The starting design is a 67-residue minibinder built largely from beta strands, and the model finds no settled place for it on its target, a putative synaptobrevin/VAMP-like protein from Ixodes ricinus.

Starting design: LDFIIKVKKLSENFYEFIIYDIKNKKEYEIYELDPDNSIKFTFEDGQKIIIDVIDKDGDPSVKVKVI

Target: MGPIEYVAVARGTVVLVSHQETGAHFDYLVEDVLRDIPTGAEFKTTRPRGGFTFHLLVGGDLVFVCATSPDASLHVAFQCLAQVKERFLLGSLPVRAQVAEQHELDRDFGSVAAEIMSRCNEGQSKES

Backbone model:
Amino acid sequence: MGPIEYVAVARGTVVLVSHQETGAHFDYLVEDVLRDIPTGAEFKTTRPRGGFTFHLLVGGDLVFVCATSPDASLHVAFQCLAQVKERFLLGSLPVRAQVAEQHELDRDFGSVAAEIMSRCNEGQSKES
Amino acid sequence: LDFIIKVKKLSENFYEFIIYDIKNKKEYEIYELDPDNSIKFTFEDGQKIIIDVIDKDGDPSVKVKVI
Repeated sequence: MGPIEYVAVARGTVVLVSHQETGAHFDYLVEDVLRDIPTGAEFKTTRPRGGFTFHLLVGGDLVFVCATSPDASLHVAFQCLAQVKERFLLGSLPVRAQVAEQHELDRDFGSVAAEIMSRCNEGQSKES
Repeated sequence: LDFIIKVKKLSENFYEFIIYDIKNKKEYEIYELDPDNSIKFTFEDGQKIIIDVIDKDGDPSVKVKVI
């Protein structure tokens, strides 16, 4: 099992899509983490919560989130989030994200999130 | 301005910034993986800043603009 266990895209505190490999209750933890994060900004941060490290890429109104074991590489986690952000922004999902309800985008993006998470966990990335 | 920013280089092209909000006594850990990217940060009162890293031979510092 790779270090990344959870991936999500949120608008403010609303989780629009998530994917996880385990049965842990990540949604409760991430919603709590998201309450402390200023939006309308662009930065990367982490929050320890519930025995995990939550990594947050804040990109305007959206927050790209992953959760890892505490000892995971910060670089790997943020590179994963950059890929999630890139893929999420390519299509029509950013427009739908403005009005989507919680988990409304799971079917639209969940498999893509899972694919990116798996690839990042294998520790392999193709050179640009 | 009521904040302090510290920067530390973690590895090549990878930086950790600590923003201390003196007024609210809060600390933020922020990361950047590209020295050419700007960090845009908003404090709880709505004040915005832009942070750029300046890295001279592994000795990083910051340039900050208040907007």

Every structure and outcome here is a computational prediction, with no experiment behind it. All replacements are in the binder, and each mutant is made from and compared with the parent, the best design so far.

Q: What's the likely effect of Y31L and L33M, in strand 3 and the loop after it, where neither old residue has a defined contact?

A: A loss in binding is predicted. Trading an aromatic ring for leucine and a branched side chain for flexible methionine still leaves the binder unplaced, so no contact explains the loss. The parent stays.

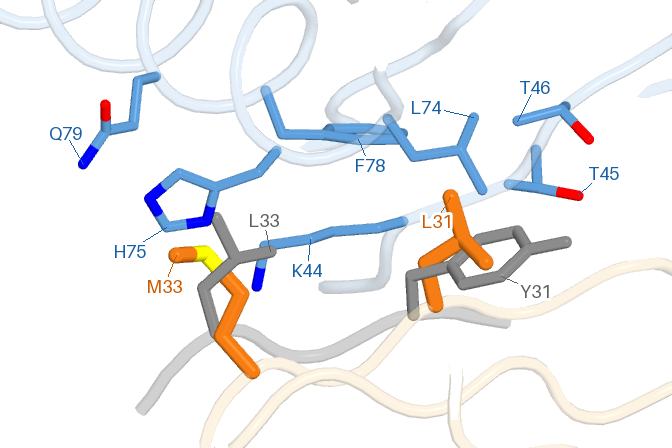
Y31L and L33M near target K44, T46, L74 and F78, with old side chains gray, new ones orange and target residues blue. Each close-up shows one of several predicted models, with close polar atoms joined by dashes; some don't hold up in repeat predictions, and the text doesn't count them.

Q: Is the binder predicted to bind better with I30E and L33S, in the same unanchored stretch?

A: No, worse, and its position remains uncertain. Both replacements swap a hydrophobic side chain for a polar one, which may remove surface that an interface could bury.

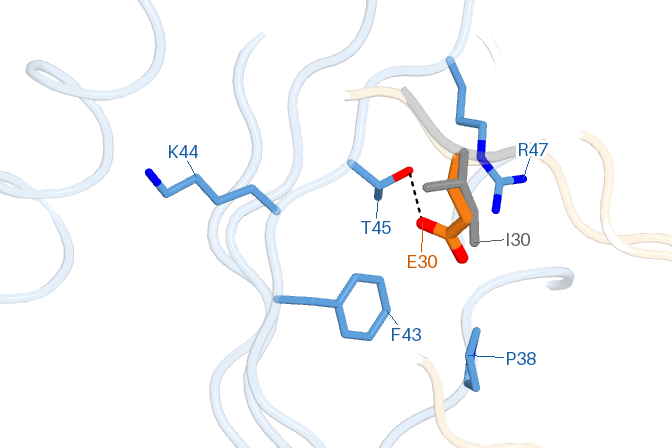
I30E near target F43, T45 and R47, with the parent laid onto the mutant's pose.

Q: How does the mutant with Y31F and, in strand 4, F41M stack up against the parent, where neither site has a clear partner?

A: Behind it in predicted binding. One position loses a hydroxyl and the other a ring, but without a reliable pose we cannot say which matters.

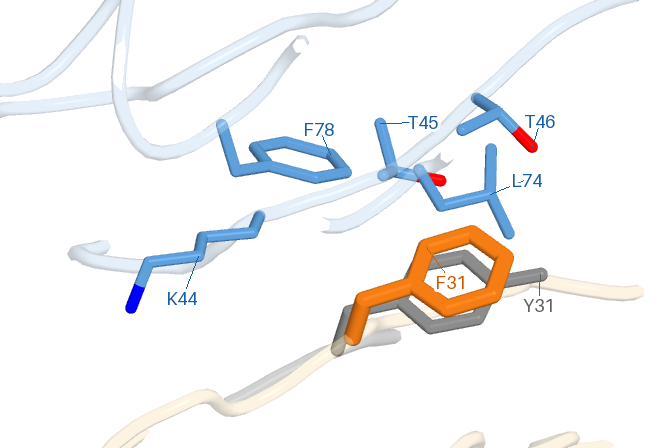
Y31F beside target K44, T46 and L74.

Q: How do Y31R and K40T, at sites in strands 3 and 4 with no established contacts, change binding?

A: They are predicted to erode it. A positive charge leaves one strand and appears on the other in place of a ring. No dependable interface emerges to explain the cost.

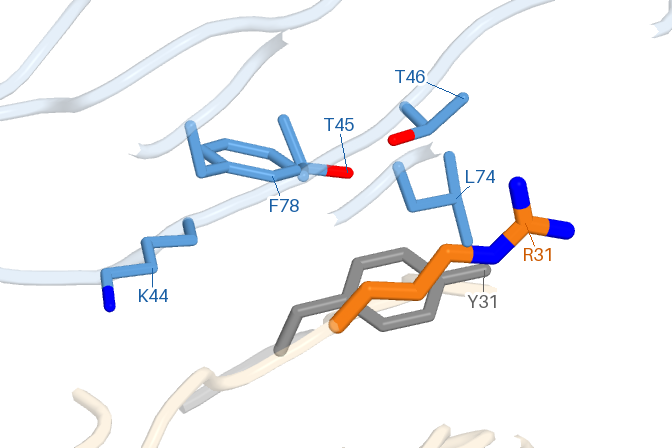
Y31R beside target K44, T46 and L74.

Q: What's the likely effect of E29D and E32G, which replace strand 3 glutamates that have no assigned partners?

A: Predicted binding falls, again without a settled pose. Aspartate and glycine both suit strands less well than glutamate, so the strand itself may suffer.

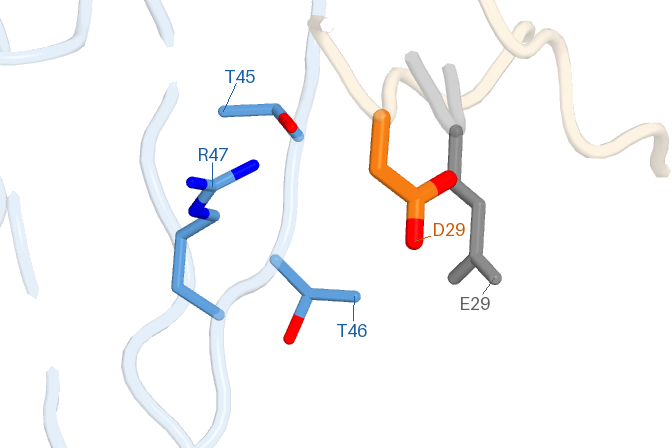
E29D beside target T45, T46 and R47.

Q: Does the still unplaced binder do better with Y31F and F41L?

A: No, predicted binding is worse, with no trustworthy contacts to say why. Both mutants carrying Y31F also lose the ring at position 41, so we cannot separate the two changes. The starting design remains the parent.

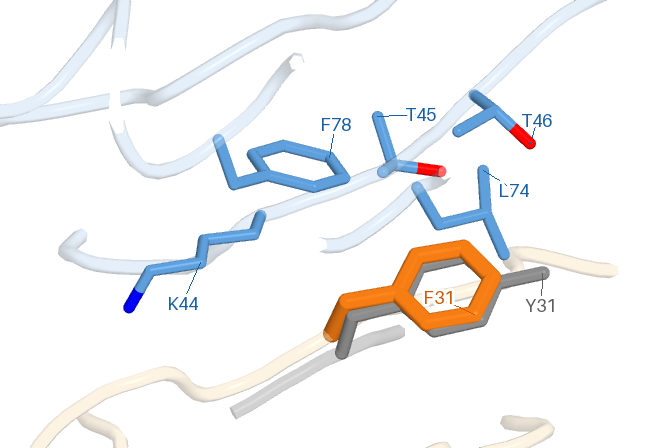
Y31F near target K44, T46, L74 and F78.

Q: How does the mutant with L33F in the loop and T42I in strand 4 compare with the parent, where neither residue has a definite contact?

A: Far ahead in predicted binding, and it becomes the parent. The binder now takes a definite position. Its F33 rests against target K44 and the helical residues H75 and F78, while its I42 covers target loop residues P38, G40 and A41. A broad ring and a fully hydrocarbon side chain plausibly supply two anchors, though they arrive together and share the credit.

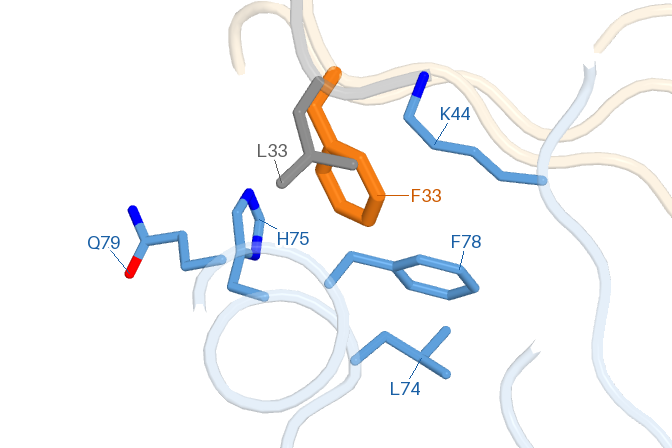
L33F among target K44, H75 and F78.

Q: Binder I30 leans on target F43, while binder Y31 makes a backbone hydrogen bond with target K44 and lies against target T46 and L74. How do I30N and Y31Q change binding?

A: They sharply erode predicted binding, and the pose becomes uncertain. Polar amides probably make poor substitutes for the hydrophobic surfaces that meet target F43 and L74. The parent stays.

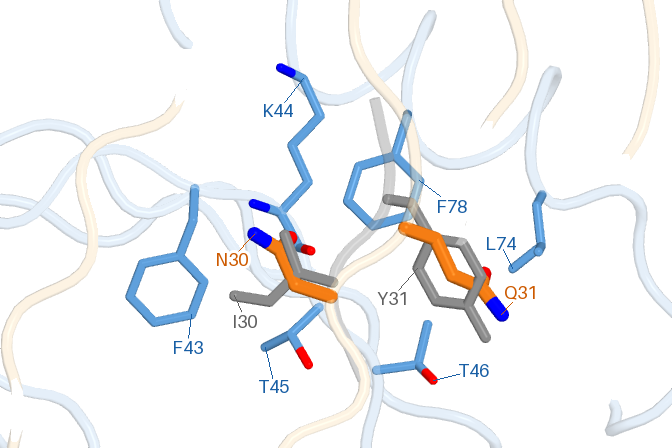
I30N and Y31Q near target F43, T46 and L74, with the mutant laid onto the parent's pose.

Q: What's the likely effect of Y31W and F33T, given that the tyrosine touches target T46 and L74, and the phenylalanine target K44, H75 and F78?

A: A large loss in binding is expected, with no clear placement left. Tryptophan may be too bulky, threonine may be too small to reach the target helix, or both.

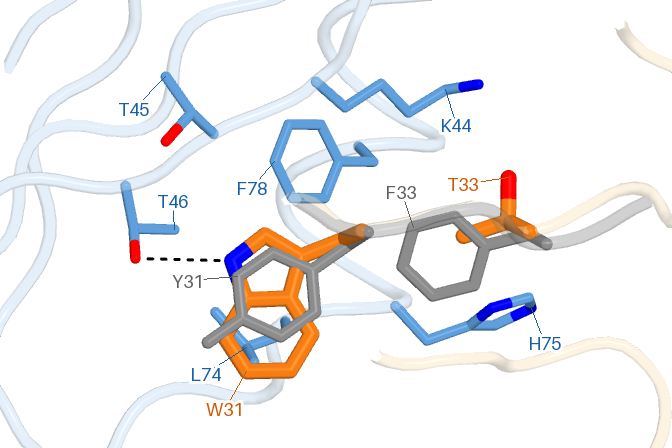
Y31W and F33T near target K44, L74, H75 and F78.

Q: In strand 3, binder E29 hydrogen-bonds through its backbone to target T45, and binder I30 meets target F43. Is predicted binding better with E29I and I30L?

A: Yes, predicted binding is better, and both replacements join the parent. Binder I29 keeps the hydrogen bond and L30 still meets target F43, so their partners alone do not explain the gain. Isoleucine may steady the strand, or leucine may fit the ring more closely.

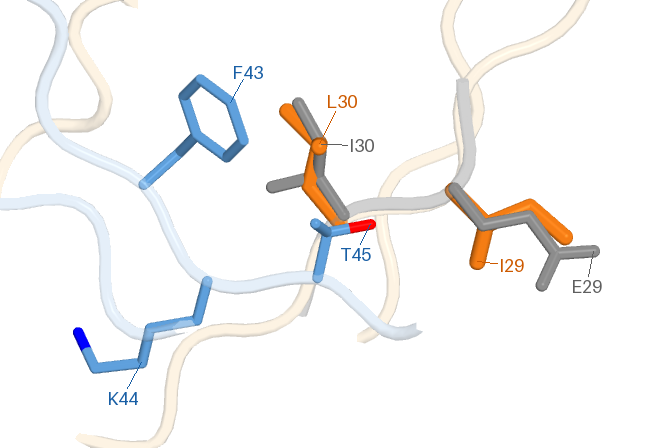
E29I and I30L beside target F43, K44 and T45.

Q: Binder L30 and F41 both press on target F43. How does the mutant with L30R and F41Y stack up against the parent?

A: Far behind in modelled binding, and no longer reliably docked. Bringing a charge and a hydroxyl to the target's ring probably spoils a hydrophobic cluster, though either change could dominate.

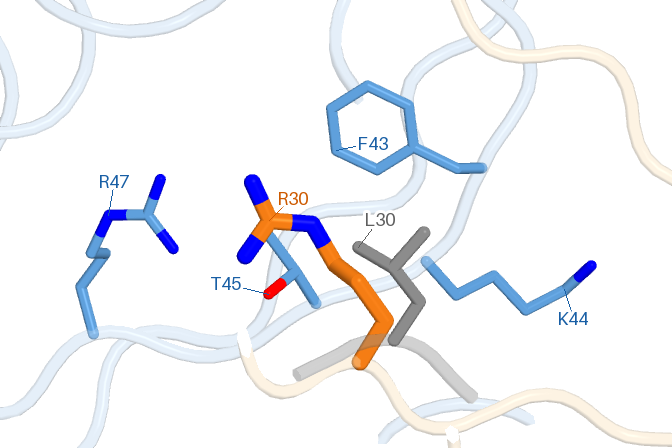
L30R near target F43 and R47, with the mutant laid onto the parent's pose.

Q: Binder F33 now touches target K44 and F78, and binder I42 covers target P38, G40 and A41. How do F33L and I42T, which restore the starting residues, change binding?

A: They weaken predicted binding, so the parent stays, although the mutant does dock. Binder L33 reaches target K44, H75, F78 and Q79, and binder F14 picks up target H75, but T42 only grazes target P38 and A41. Looser packing on that loop may outweigh the added helix contacts. Notice that this mutant differs from the start only by E29I and I30L, so that pair is also enough to give a defined pose.

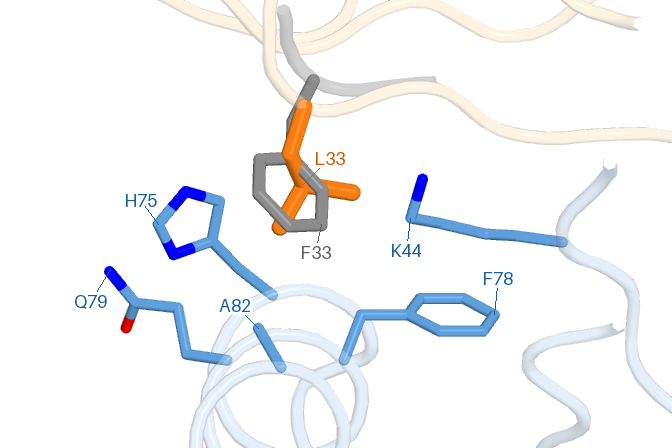
F33L among target K44, H75, F78 and Q79.

Q: Binder K40 lies against target E42 and pairs with its backbone, while binder K48, in strand 5, has no lasting contact. What's the likely effect of K40P and K48R?

A: A large loss in computed binding, and the binder no longer settles. Proline is the natural suspect, since it lacks a backbone amide hydrogen and distorts strands, but K48R is not tested separately.

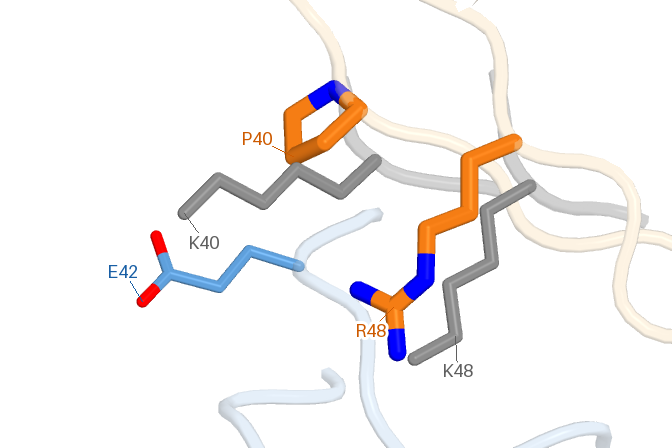
K40P and K48R, shown with target E42.

Q: Binder F14, in strand 2, touches target L74, and binder E32 forms a salt bridge with target K44. Is modelled binding better with F14H and E32L?

A: No, it is predicted to be far worse, with the placement in doubt. Leucine cannot form the salt bridge, and histidine is a more polar partner for target L74, so both may contribute.

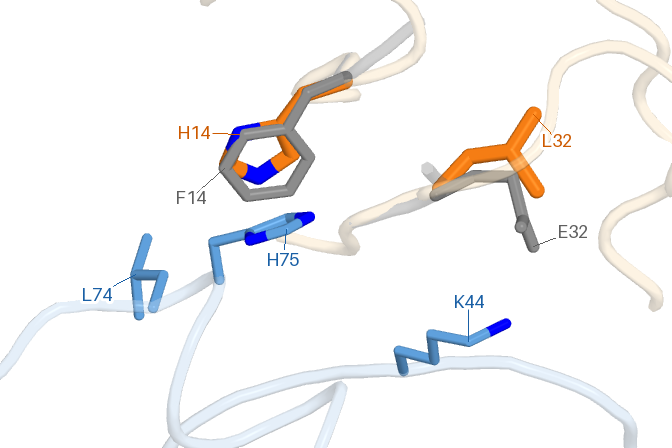
F14H and E32L near target K44, L74 and H75, with the mutant laid onto the parent's pose.

Q: Binder loop residue N37 just brushes target K44, and binder I39, in strand 4, brushes target E42 and F43. How does the mutant with N37R and I39V compare with the parent?

A: Far behind in predicted binding, though still docked. V39 keeps the same light contacts, while R37 puts a positive charge close to target K44. Repulsion is the likeliest reason, suggesting that even a marginal position can do harm.

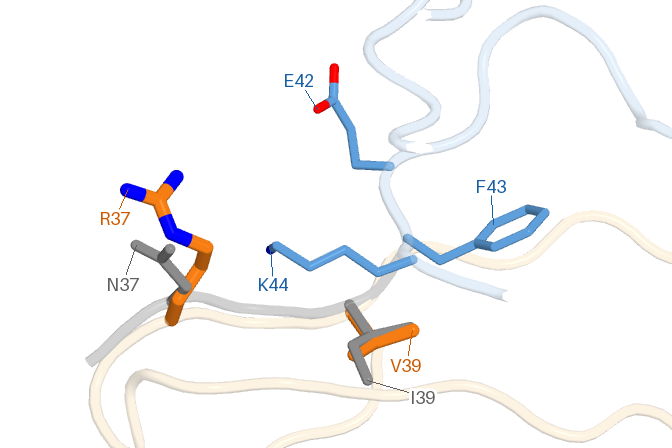
N37R and I39V beside target E42, F43 and K44.

Q: How do L30K and I42N change binding, when the leucine sits on target F43 and the isoleucine on the target loop around P38?

A: They severely erode computed binding and leave no convincing pose. Burying a charge or an amide without a partner is costly, which probably counts against both replacements.

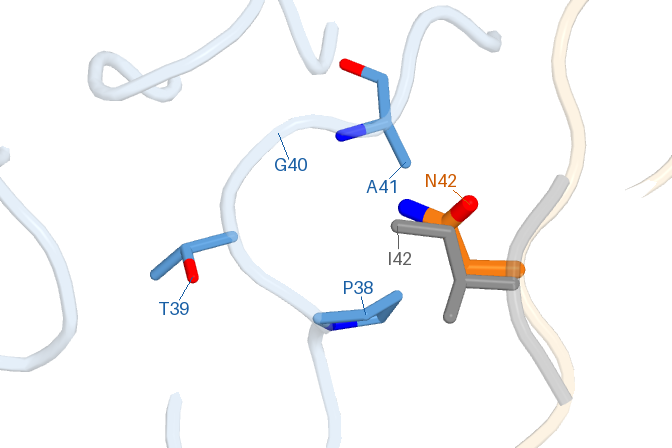
I42N near target P38, G40 and A41, with the mutant laid onto the parent's pose.

Q: What's the likely effect of L30E and K40N, which alter the residues facing target F43 and E42, respectively?

A: A large loss in binding is predicted, with no firm docking. Every mutant with a polar or charged residue at position 30 has fallen behind, which suggests a need for hydrocarbon there, although each carries a second replacement. Here asparagine may also weaken the strand pairing.

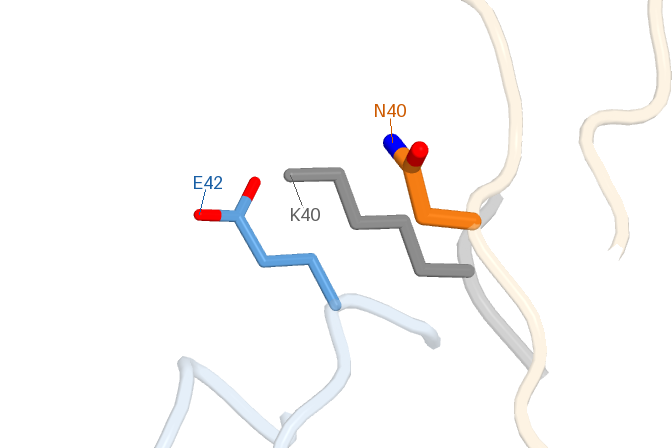
K40N beside target E42.

Q: Is computed binding better with E32D, at the salt bridge to target K44, and I42L, against target P38, G40 and A41?

A: No, it is predicted to be far worse, and the pose is unresolved. Charge and hydrophobicity are preserved, so geometry probably matters. Aspartate may fall short of the lysine, or leucine may fit the strand and target loop less well than beta-branched isoleucine.

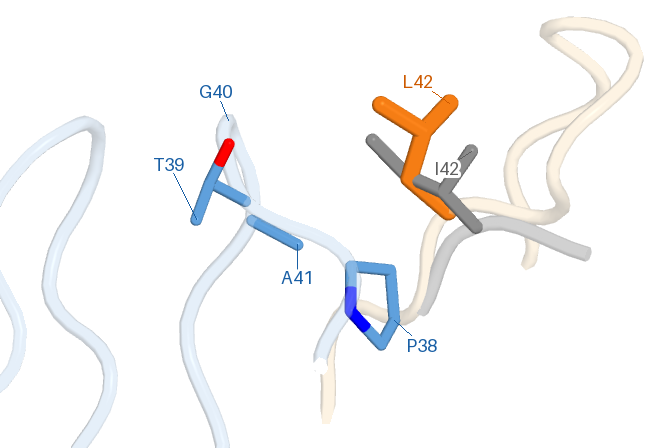
I42L beside target P38, G40 and A41.

Q: How does the mutant with F33E and I42T stack up against the parent, whose F33 meets target K44 and F78 and whose I42 covers the target loop?

A: Far behind in predicted binding, without a clear pose. The earlier mutant with F33L and I42T differs only at position 33, yet it docks and loses less. That site apparently favors hydrophobic packing over a negative charge, even with target K44 nearby.

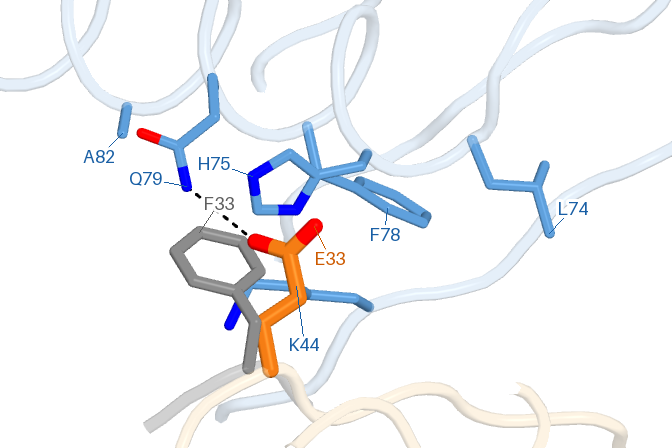
F33E among target K44, H75 and F78.

The best design overall carries E29I, I30L, L33F and T42I. It has a confidently modelled interface and is predicted to bind far better than the start.

Final design: LDFIIKVKKLSENFYEFIIYDIKNKKEYILYEFDPDNSIKFIFEDGQKIIIDVIDKDGDPSVKVKVI

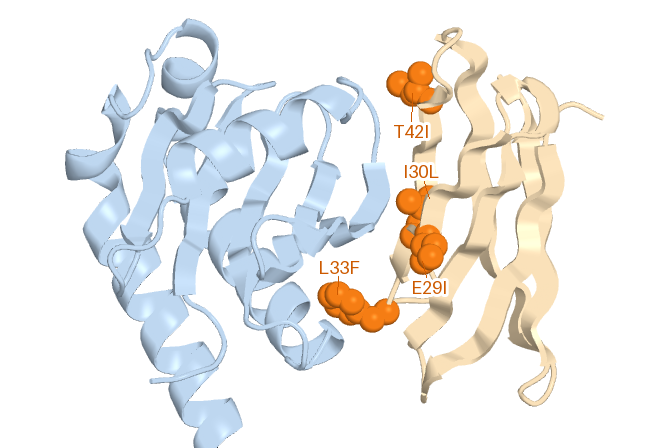
The whole final complex, with the target pale blue, the binder pale orange and side chains that differ from the start as orange spheres.

The predictions favor a binder that hydrogen-bonds along the target strand from E42 to T46. Binder Y31 and K40 pair backbone to backbone with target K44 and E42, and the backbone of binder I29 bonds to target T45. Around these bonds they favor hydrophobic side chains: binder L30 and F41 against target F43, a beta-branched I42 against the target's P38 loop, and aromatic F14, Y31 and F33 toward the target helix bearing L74 and F78. A glutamate at binder position 32 complements target K44.

They disfavor polar or charged residues at binder positions 30, 33 and 42, proline in the pairing strand, and positive charge near target K44. Even conservative changes at positions 32 and 42 deserve caution. Because the replacements come in pairs, the overall pattern is better supported than the role of any single residue.